Biochemist: The target is the SMc04008-like domain-containing protein from an unclassified Erythrobacter: MTDHNDPLDTLDDQYAAAAFRRLVRHLRHRHDAQNIELMGLAGFCRNCLADWIRDAGYEGDKAQARELIHGMPMEEWKATRQLPATEEQIAAMEKSLTRNKPDLR

The starting nanobody, numbered sequentially along its chain, is: EVQLVESGGGLVQAGGSLRLSCAASGSTLSDFHSRWYRQAPGKQRELVASIPDDEYKYYVDSVKGRFTISRDNAENTLYLQMNSLKPEDTAVYYCWDQTPGRGYKYYWGQGTQVTVSS

Co-folded model of the target and the binder:
């Protein structure tokens, strides 16, 4: 009676963790992809990954989680990597976020 | 558990100002995904302003330059400063927030009425 059986749920945690770390390091390398652009494309960004590790039980606070994901303190990331968002990027993000409602039940 | 409660609505003459507040209880407001919506009689609910990230604020064109969204983390409160109000701003205003922790949980306030008379 496990009524749903998503194969992702059976992936060994070791493999999932390794893939996640590779994803995070890849996103650090691709700092040209701005958080605002990721939000517009997919409804999540590096800050969301920081939230997700805290959801999973990471005991660091928000700033520690953001630093863990970005590979540097967030103030340094904003000063050295982040570009000002354009009006088009902000609009794209808002449109994208309306699709994030996984649900309200 | 999490509740959002709006306040600050009321009746105001055109050209006036109001400041709406949305106080959260049961959890802290999201740093990432706070919004104000409004719904006029007979119309669909529409987004008015949002703070999807600390760095970014969005406003619908009809309120740009007149409304300002802000958040006070110390008071756990989201605000909407509404200046130069017009009769077409008359609506029930709702706050909306996505709290961190446990993924994408979304919360709506119960709404506060704003009525702008000429």
């Amino acid at each position: 009676m496990t009524d749903h059986n998503d194969p992702l749920d059976t992936l060994d945690d070791q493999y999932a963790a390794a893939a996640f770390r590779r994803l995070v390091r890849h996103l650090r390398h691709r700092h040209d992809a701005q958080n605002i652009e990721l939000m517009g494309l997919a409804g999540f960004c590096r800050n969301c990954l920081a939230d997700w590790i805290r959801d999973a039980g990471y005991e660091g606070d928000k700033a520690q989680a953001r630093e863990l994901i970005h590979g540097m303190p967030m103030e340094e990331w904003k000063a050295t990597r982040q570009l000002p968002a354009t009006e088009e990027q902000i609009a794209a993000m808002e449109k994208s976020l309306t699709r994030n409602k996984p649900d309200l039940r | 558990e999490v509740q959002l409660v709006e306040s600050g609505g009321g009746l105001v003459q055109a050209g006036g100002s109001l400041r709406l507040s949305c106080a959260a209880s049961g959890s802290t407001l999201s740093d990432f995904h706070s919004r104000w919506y409004r719904q006029a009689p007979g119309k669909q609910r529409e987004l008015v302003a949002s703070i999807p990230d600390d760095e970014y604020k969005y406003y619908v064109d009809s309120v740009k330059g007149r409304f300002t969204i802000s958040r006070d983390n110390a008071e756990n409160t989201l605000y909407l400063q509404m200046n130069s109000l017009k009769p077409e701003d008359t609506a029930v205003y709702y706050c909306w927030d996505q709290t961190p922790g446990r993924g994408y949980k979304y919360y709506w306030g119960q709404g506060t009425q704003v009525t702008v008379s000429s």

Structural biologist: Every structure and binding outcome here is computed rather than measured.

Biochemist: What happens with alanine in place of the binder's Ser50, in CDR2?

Structural biologist: The starting design, our baseline, has no reliable pose, so Ser50 has no known partners. Predicted affinity falls. The mutant has no dependable pose either, so I can't say whether the lost hydroxyl is responsible.

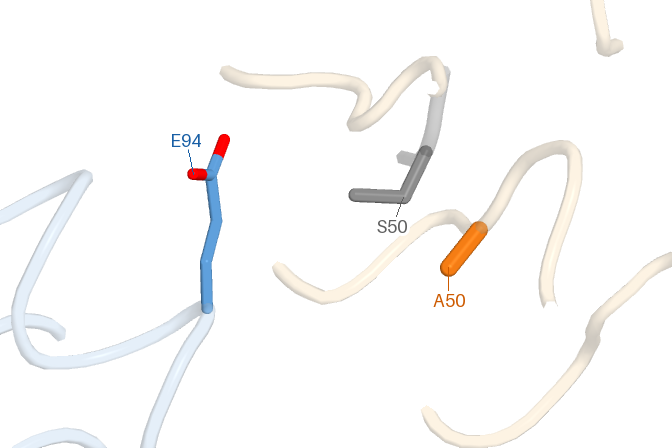
Alanine in place of Ser50, with the target's Glu94; close-ups show old side chains in gray, new ones in orange and target residues in blue. These views use one predicted model apiece and draw its polar contacts as dashes; some don't hold up in repeat predictions, and the text doesn't count them.

Biochemist: How about phenylalanine in place of Arg35 in CDR1, with threonine in place of Asp53 in CDR2?

Structural biologist: Neither original residue has established contacts. The pair is predicted to weaken binding. Two charges disappear at once and the pose stays uncertain, so neither mutation can be singled out.

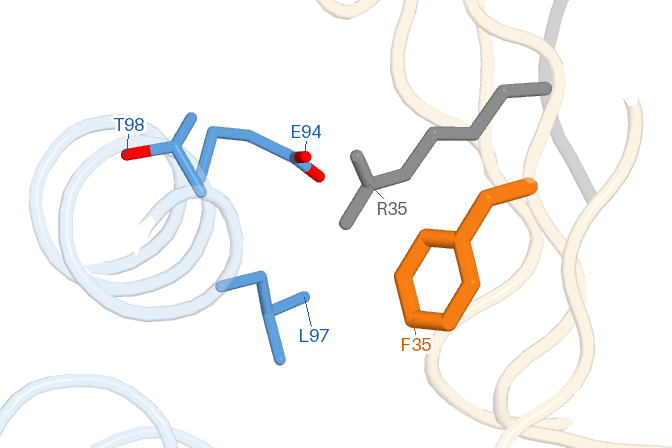
Phenylalanine in place of Arg35, with the target's Glu94, Leu97 and Thr98.

Biochemist: And threonine in place of Tyr58, in CDR2?

Structural biologist: What the tyrosine touches is unresolved. This is expected to hurt. Threonine keeps a hydroxyl but gives up the broad ring, though no trustworthy pose shows what that costs.

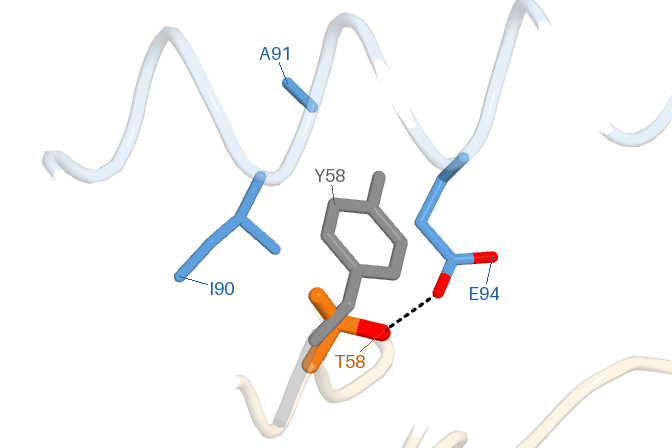
Threonine in place of Tyr58, with the target's Ile90, Ala91 and Glu94.

Biochemist: Suppose CDR2 gets tyrosine in place of Glu55 and arginine in place of Tyr56.

Structural biologist: Their partners in the baseline are unknown too. Together the mutations are predicted to be damaging. The loop becomes more positive and its ring shifts by one position, but no reliable contacts tell these effects apart.

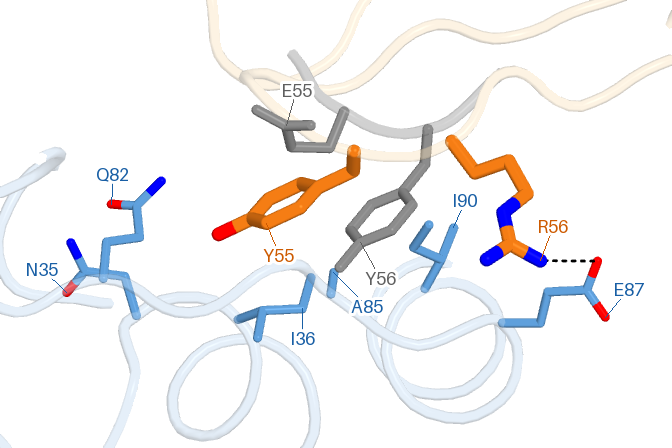
Tyrosine in place of Glu55 and arginine in place of Tyr56, with the target's Ile36, Gln82, Ala85 and Ile90, and the old binder laid onto the new pose.

Biochemist: What about tyrosine in place of Arg35, by itself?

Structural biologist: The arginine still can't be located against the target. Predicted affinity falls, and the pose remains unsettled. Both mutants with a ring here fare worse, which may reflect a preference for a flexible, positive side chain.

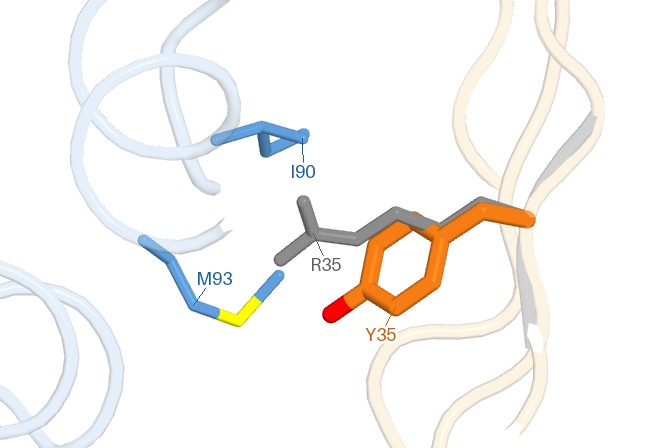
Tyrosine in place of Arg35, with the target's Ile90 and Met93, and the old binder laid onto the new pose.

Biochemist: Back at position 58, what does valine in place of Tyr58 do?

Structural biologist: I have no contacts to give for the tyrosine. Valine is predicted to weaken binding, again without a credible pose. Polar or nonpolar, a small branched residue seems a poor substitute for this ring.

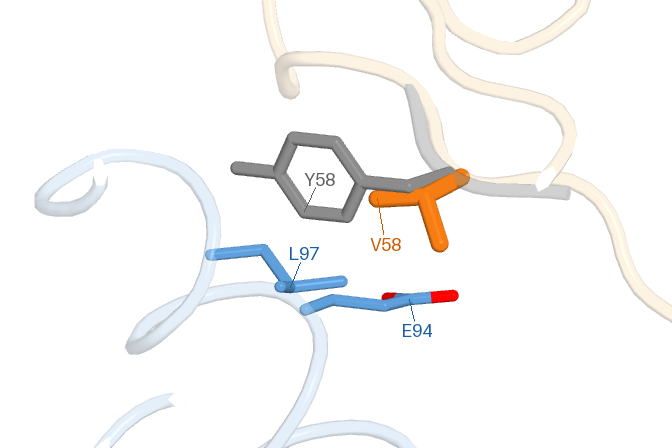
Valine in place of Tyr58, with the target's Glu94 and Leu97, and the old binder laid onto the new pose.

Biochemist: In CDR1, what about glycine in place of His33?

Structural biologist: The histidine's partners are undetermined. The mutation is expected to hurt. Glycine removes the side chain and loosens the backbone; either could matter, but the pose is too uncertain to tell.

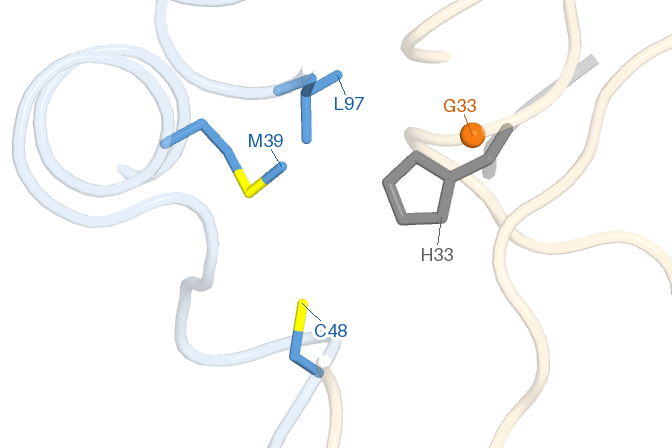
Glycine in place of His33, with the target's Met39, Cys48 and Leu97.

Biochemist: And tyrosine in place of His33?

Structural biologist: From the same unresolved starting point, this is predicted to be tolerated, with essentially no change. The mutant does have a defined pose, with Tyr33 resting on the target's Leu97 and hydrogen bonding to its Asn100. A polar ring may supply something glycine lacks, but the baseline keeps histidine.

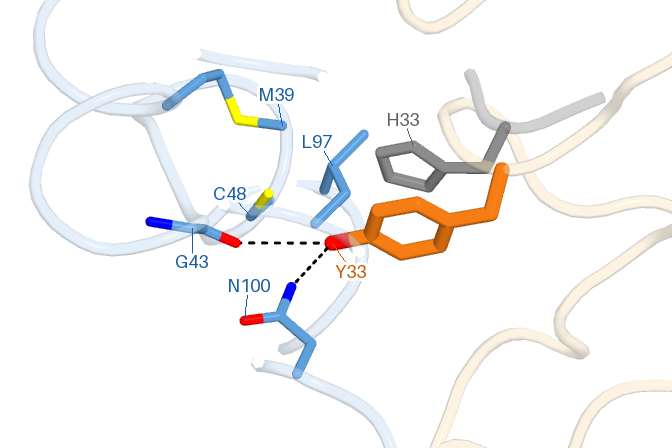
Tyrosine in place of His33, with the target's Met39, Leu97 and Asn100.

Biochemist: What does asparagine in place of Asp54 do to CDR2?

Structural biologist: Asp54 has no assignable contacts. Predicted affinity drops. The two residues are nearly the same shape, so the charge may matter, though no dependable pose backs that up.

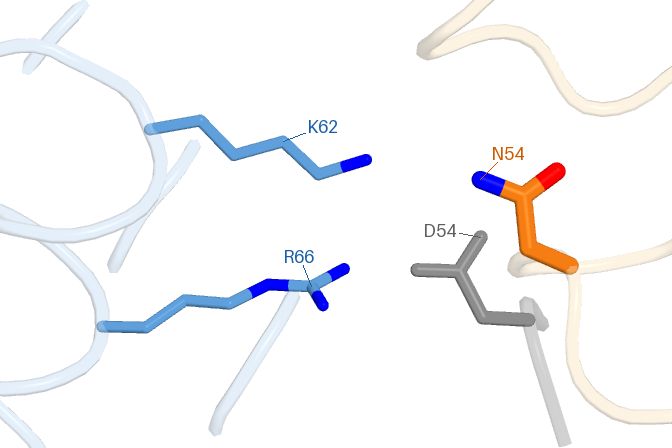
Asparagine in place of Asp54, with the target's Lys62 and Arg66.

Biochemist: Take isoleucine in place of Asp31 in CDR1, with arginine in place of Pro52 in CDR2.

Structural biologist: I can't position either original residue on the target. The combination is predicted to be damaging. It removes an acid and adds a bulky base, and with the pose still in doubt, the cause stays open.

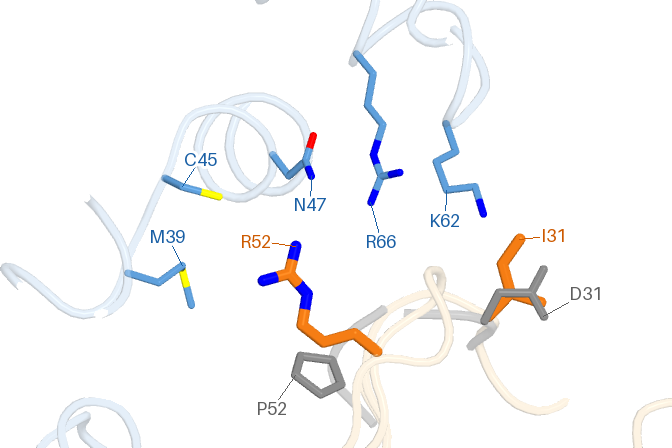
Isoleucine in place of Asp31 and arginine in place of Pro52, with the target's Met39, Asn47, Lys62 and Arg66, and the old binder laid onto the new pose.

Biochemist: What about histidine in place of Ser50?

Structural biologist: The serine's surroundings remain undefined. Histidine is predicted to weaken binding and yields no firm pose. Since alanine also falls short, the position may want something both small and polar.

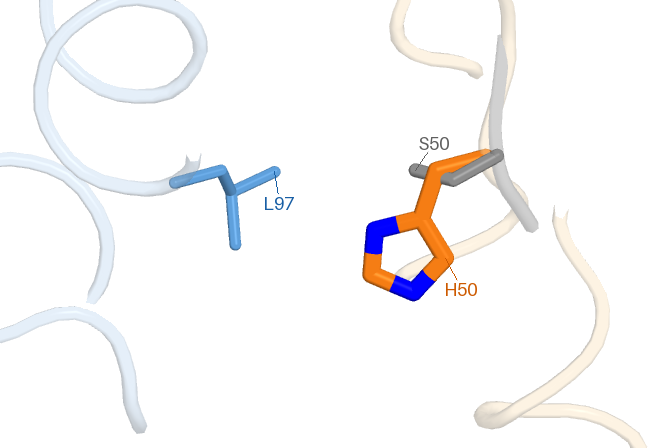
Histidine in place of Ser50, with the target's Leu97, and the old binder laid onto the new pose.

Biochemist: In CDR3, how does aspartate in place of Tyr106 fare?

Structural biologist: Nothing definite is known of Tyr106's contacts. Predicted affinity rises, and this mutant becomes the baseline. It has a defined pose, in which Asp106 lies against the target's Lys101 and forms a salt bridge with it. Pairing opposite charges plausibly helps the nanobody settle on this target loop.

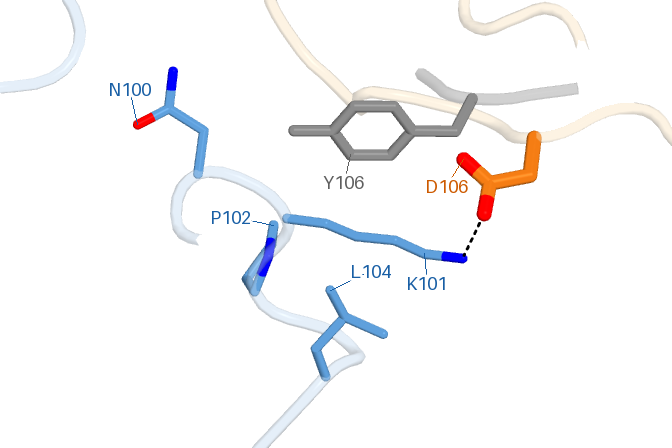
Aspartate in place of Tyr106, with the target's Asn100, Lys101 and Pro102.

Biochemist: On that baseline, what about valine in place of Pro52?

Structural biologist: Pro52 sits against the target's Met93 and Leu97. Valine is predicted to strengthen binding by a large margin, and it is carried forward.

It touches the same two residues, so its partners alone don't explain the gain. Valine may fit this hydrophobic helix face better, or free the loop from proline's backbone constraint. Elsewhere, the binder's Phe32 now packs against the target's Cys48, and the binder's Asp31 trades a salt bridge to the target's Arg54 for a backbone hydrogen bond to its Lys62. The binder's Asp53 also comes close to a like charge, the target's Asp51.

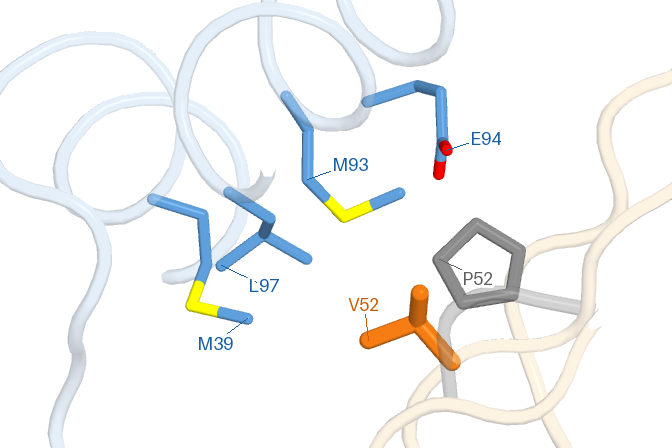
Valine in place of Pro52, with the target's Met93 and Leu97.

Biochemist: And glutamine in place of Glu55?

Structural biologist: The binder's Glu55 forms a salt bridge with the target's Lys78 and a hydrogen bond with its Gln82. The mutation is expected to hurt, so glutamate stays. Glutamine keeps the hydrogen bond but loses the bridge, and the predicted loss comes even though the binder's Asp53 is no longer close to the target's Asp51. The negative charge probably matters, which also fits the earlier double mutant with tyrosine here.

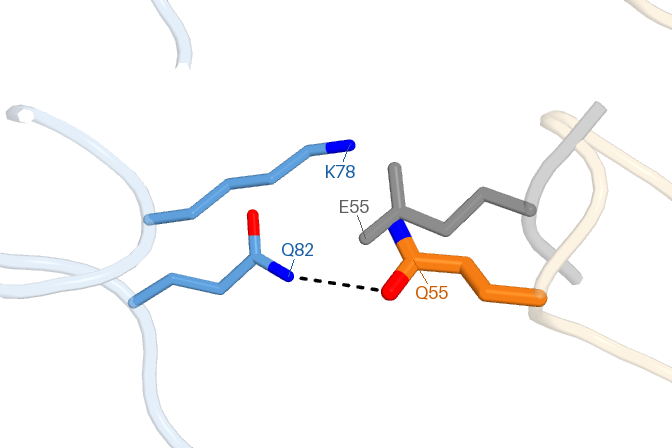
Glutamine in place of Glu55, with the target's Lys78 and Gln82.

Biochemist: What about glutamine in place of Ser34 in CDR1, with tryptophan in place of Tyr104 in CDR3?

Structural biologist: Ser34 makes no lasting contact with the target, while Tyr104 leans on the target's Asn100. The pair is predicted to be advantageous, and both mutations join the baseline.

Gln34 also stays clear of the target, whereas Trp104 keeps the Asn100 contact and reaches the target's Phe44. The binder's Asp31 regains its bridge to the target's Arg54 and shifts its backbone hydrogen bond from Lys62 to Arg66. It also takes over from the binder's Asp53 as the acid near the target's Asp51. Extra aromatic packing is a plausible reason for the gain, but neither mutation appears alone, so the credit can't be assigned.

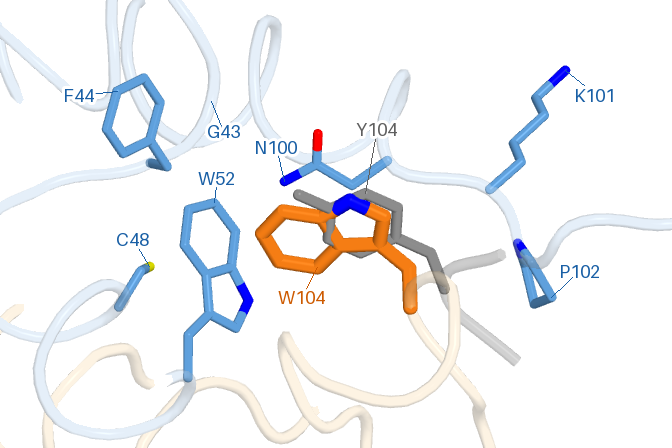
Tryptophan in place of Tyr104, with the target's Phe44 and Asn100.

Biochemist: And glycine in place of Arg102, also in CDR3?

Structural biologist: The arginine only grazes the target's Asp55. Predicted affinity holds about level, and the baseline keeps arginine. Gly102 hydrogen bonds to that aspartate through its backbone, so either the long side chain contributes little or the new bond makes up for it.

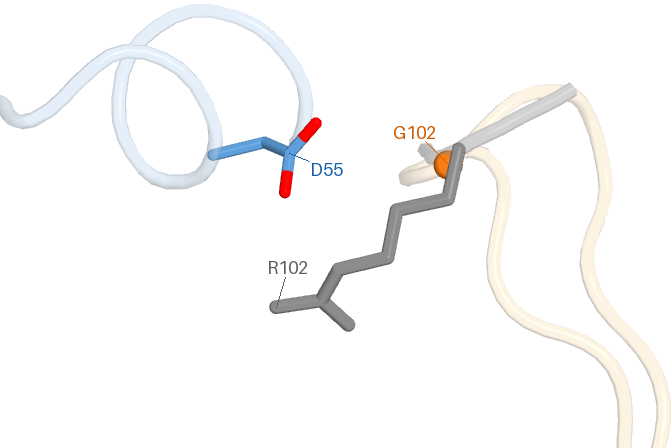
Glycine in place of Arg102, with the target's Asp55.

Biochemist: Which design comes out best overall?

Structural biologist: The one with glutamine in place of Ser34, valine in place of Pro52, tryptophan in place of Tyr104 and aspartate in place of Tyr106. Its predicted binding is far stronger than the starting design's, and its interface is modelled with confidence: EVQLVESGGGLVQAGGSLRLSCAASGSTLSDFHQRWYRQAPGKQRELVASIVDDEYKYYVDSVKGRFTISRDNAENTLYLQMNSLKPEDTAVYYCWDQTPGRGWKDYWGQGTQVTVSS

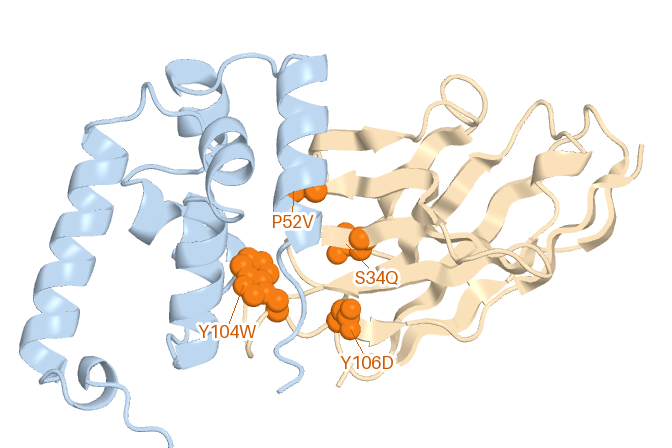
The whole final complex, with the target in pale blue, the binder in pale orange and side chains that differ from the start as orange spheres.

Biochemist: So what does this target want from a binder?

Structural biologist: The predictions favor a hydrophobic core with matched charges around it. The binder's Val52 covers the target's Met39, Met93 and Leu97, and its Phe32 covers Met39, Cys48 and Leu97. Aromatic rings extend the core, with the binder's Tyr56 on the target's Ile36, Met39, Ala85 and Met93, and its Tyr58 on Ile90, Ala91 and Glu94. From CDR3, Trp104 meets the target's Phe44 and Asn100, while Pro100 lies on its Cys48, Asp51 and Trp52.

The target's Glu94 draws polar partners: a salt bridge from the binder's Arg35 and hydrogen bonds from its His33 and Ser50. In hindsight, that may explain several early losses. The target's basic residues pair with binder acids: Lys78 with Glu55, Arg66 with Asp53, and Arg54 and Lys62 with Asp31. Aspartate is also favored at binder position 106, although in the final model it rests on the target's Pro102 without the earlier Lys101 bridge.

On the binder, the predictions argue against neutralizing Asp54 or Glu55, shrinking Tyr58, putting a ring at 35, glycine at 33, or alanine or histidine at 50. Above all, they favor a compact, nonpolar valine over proline at position 52.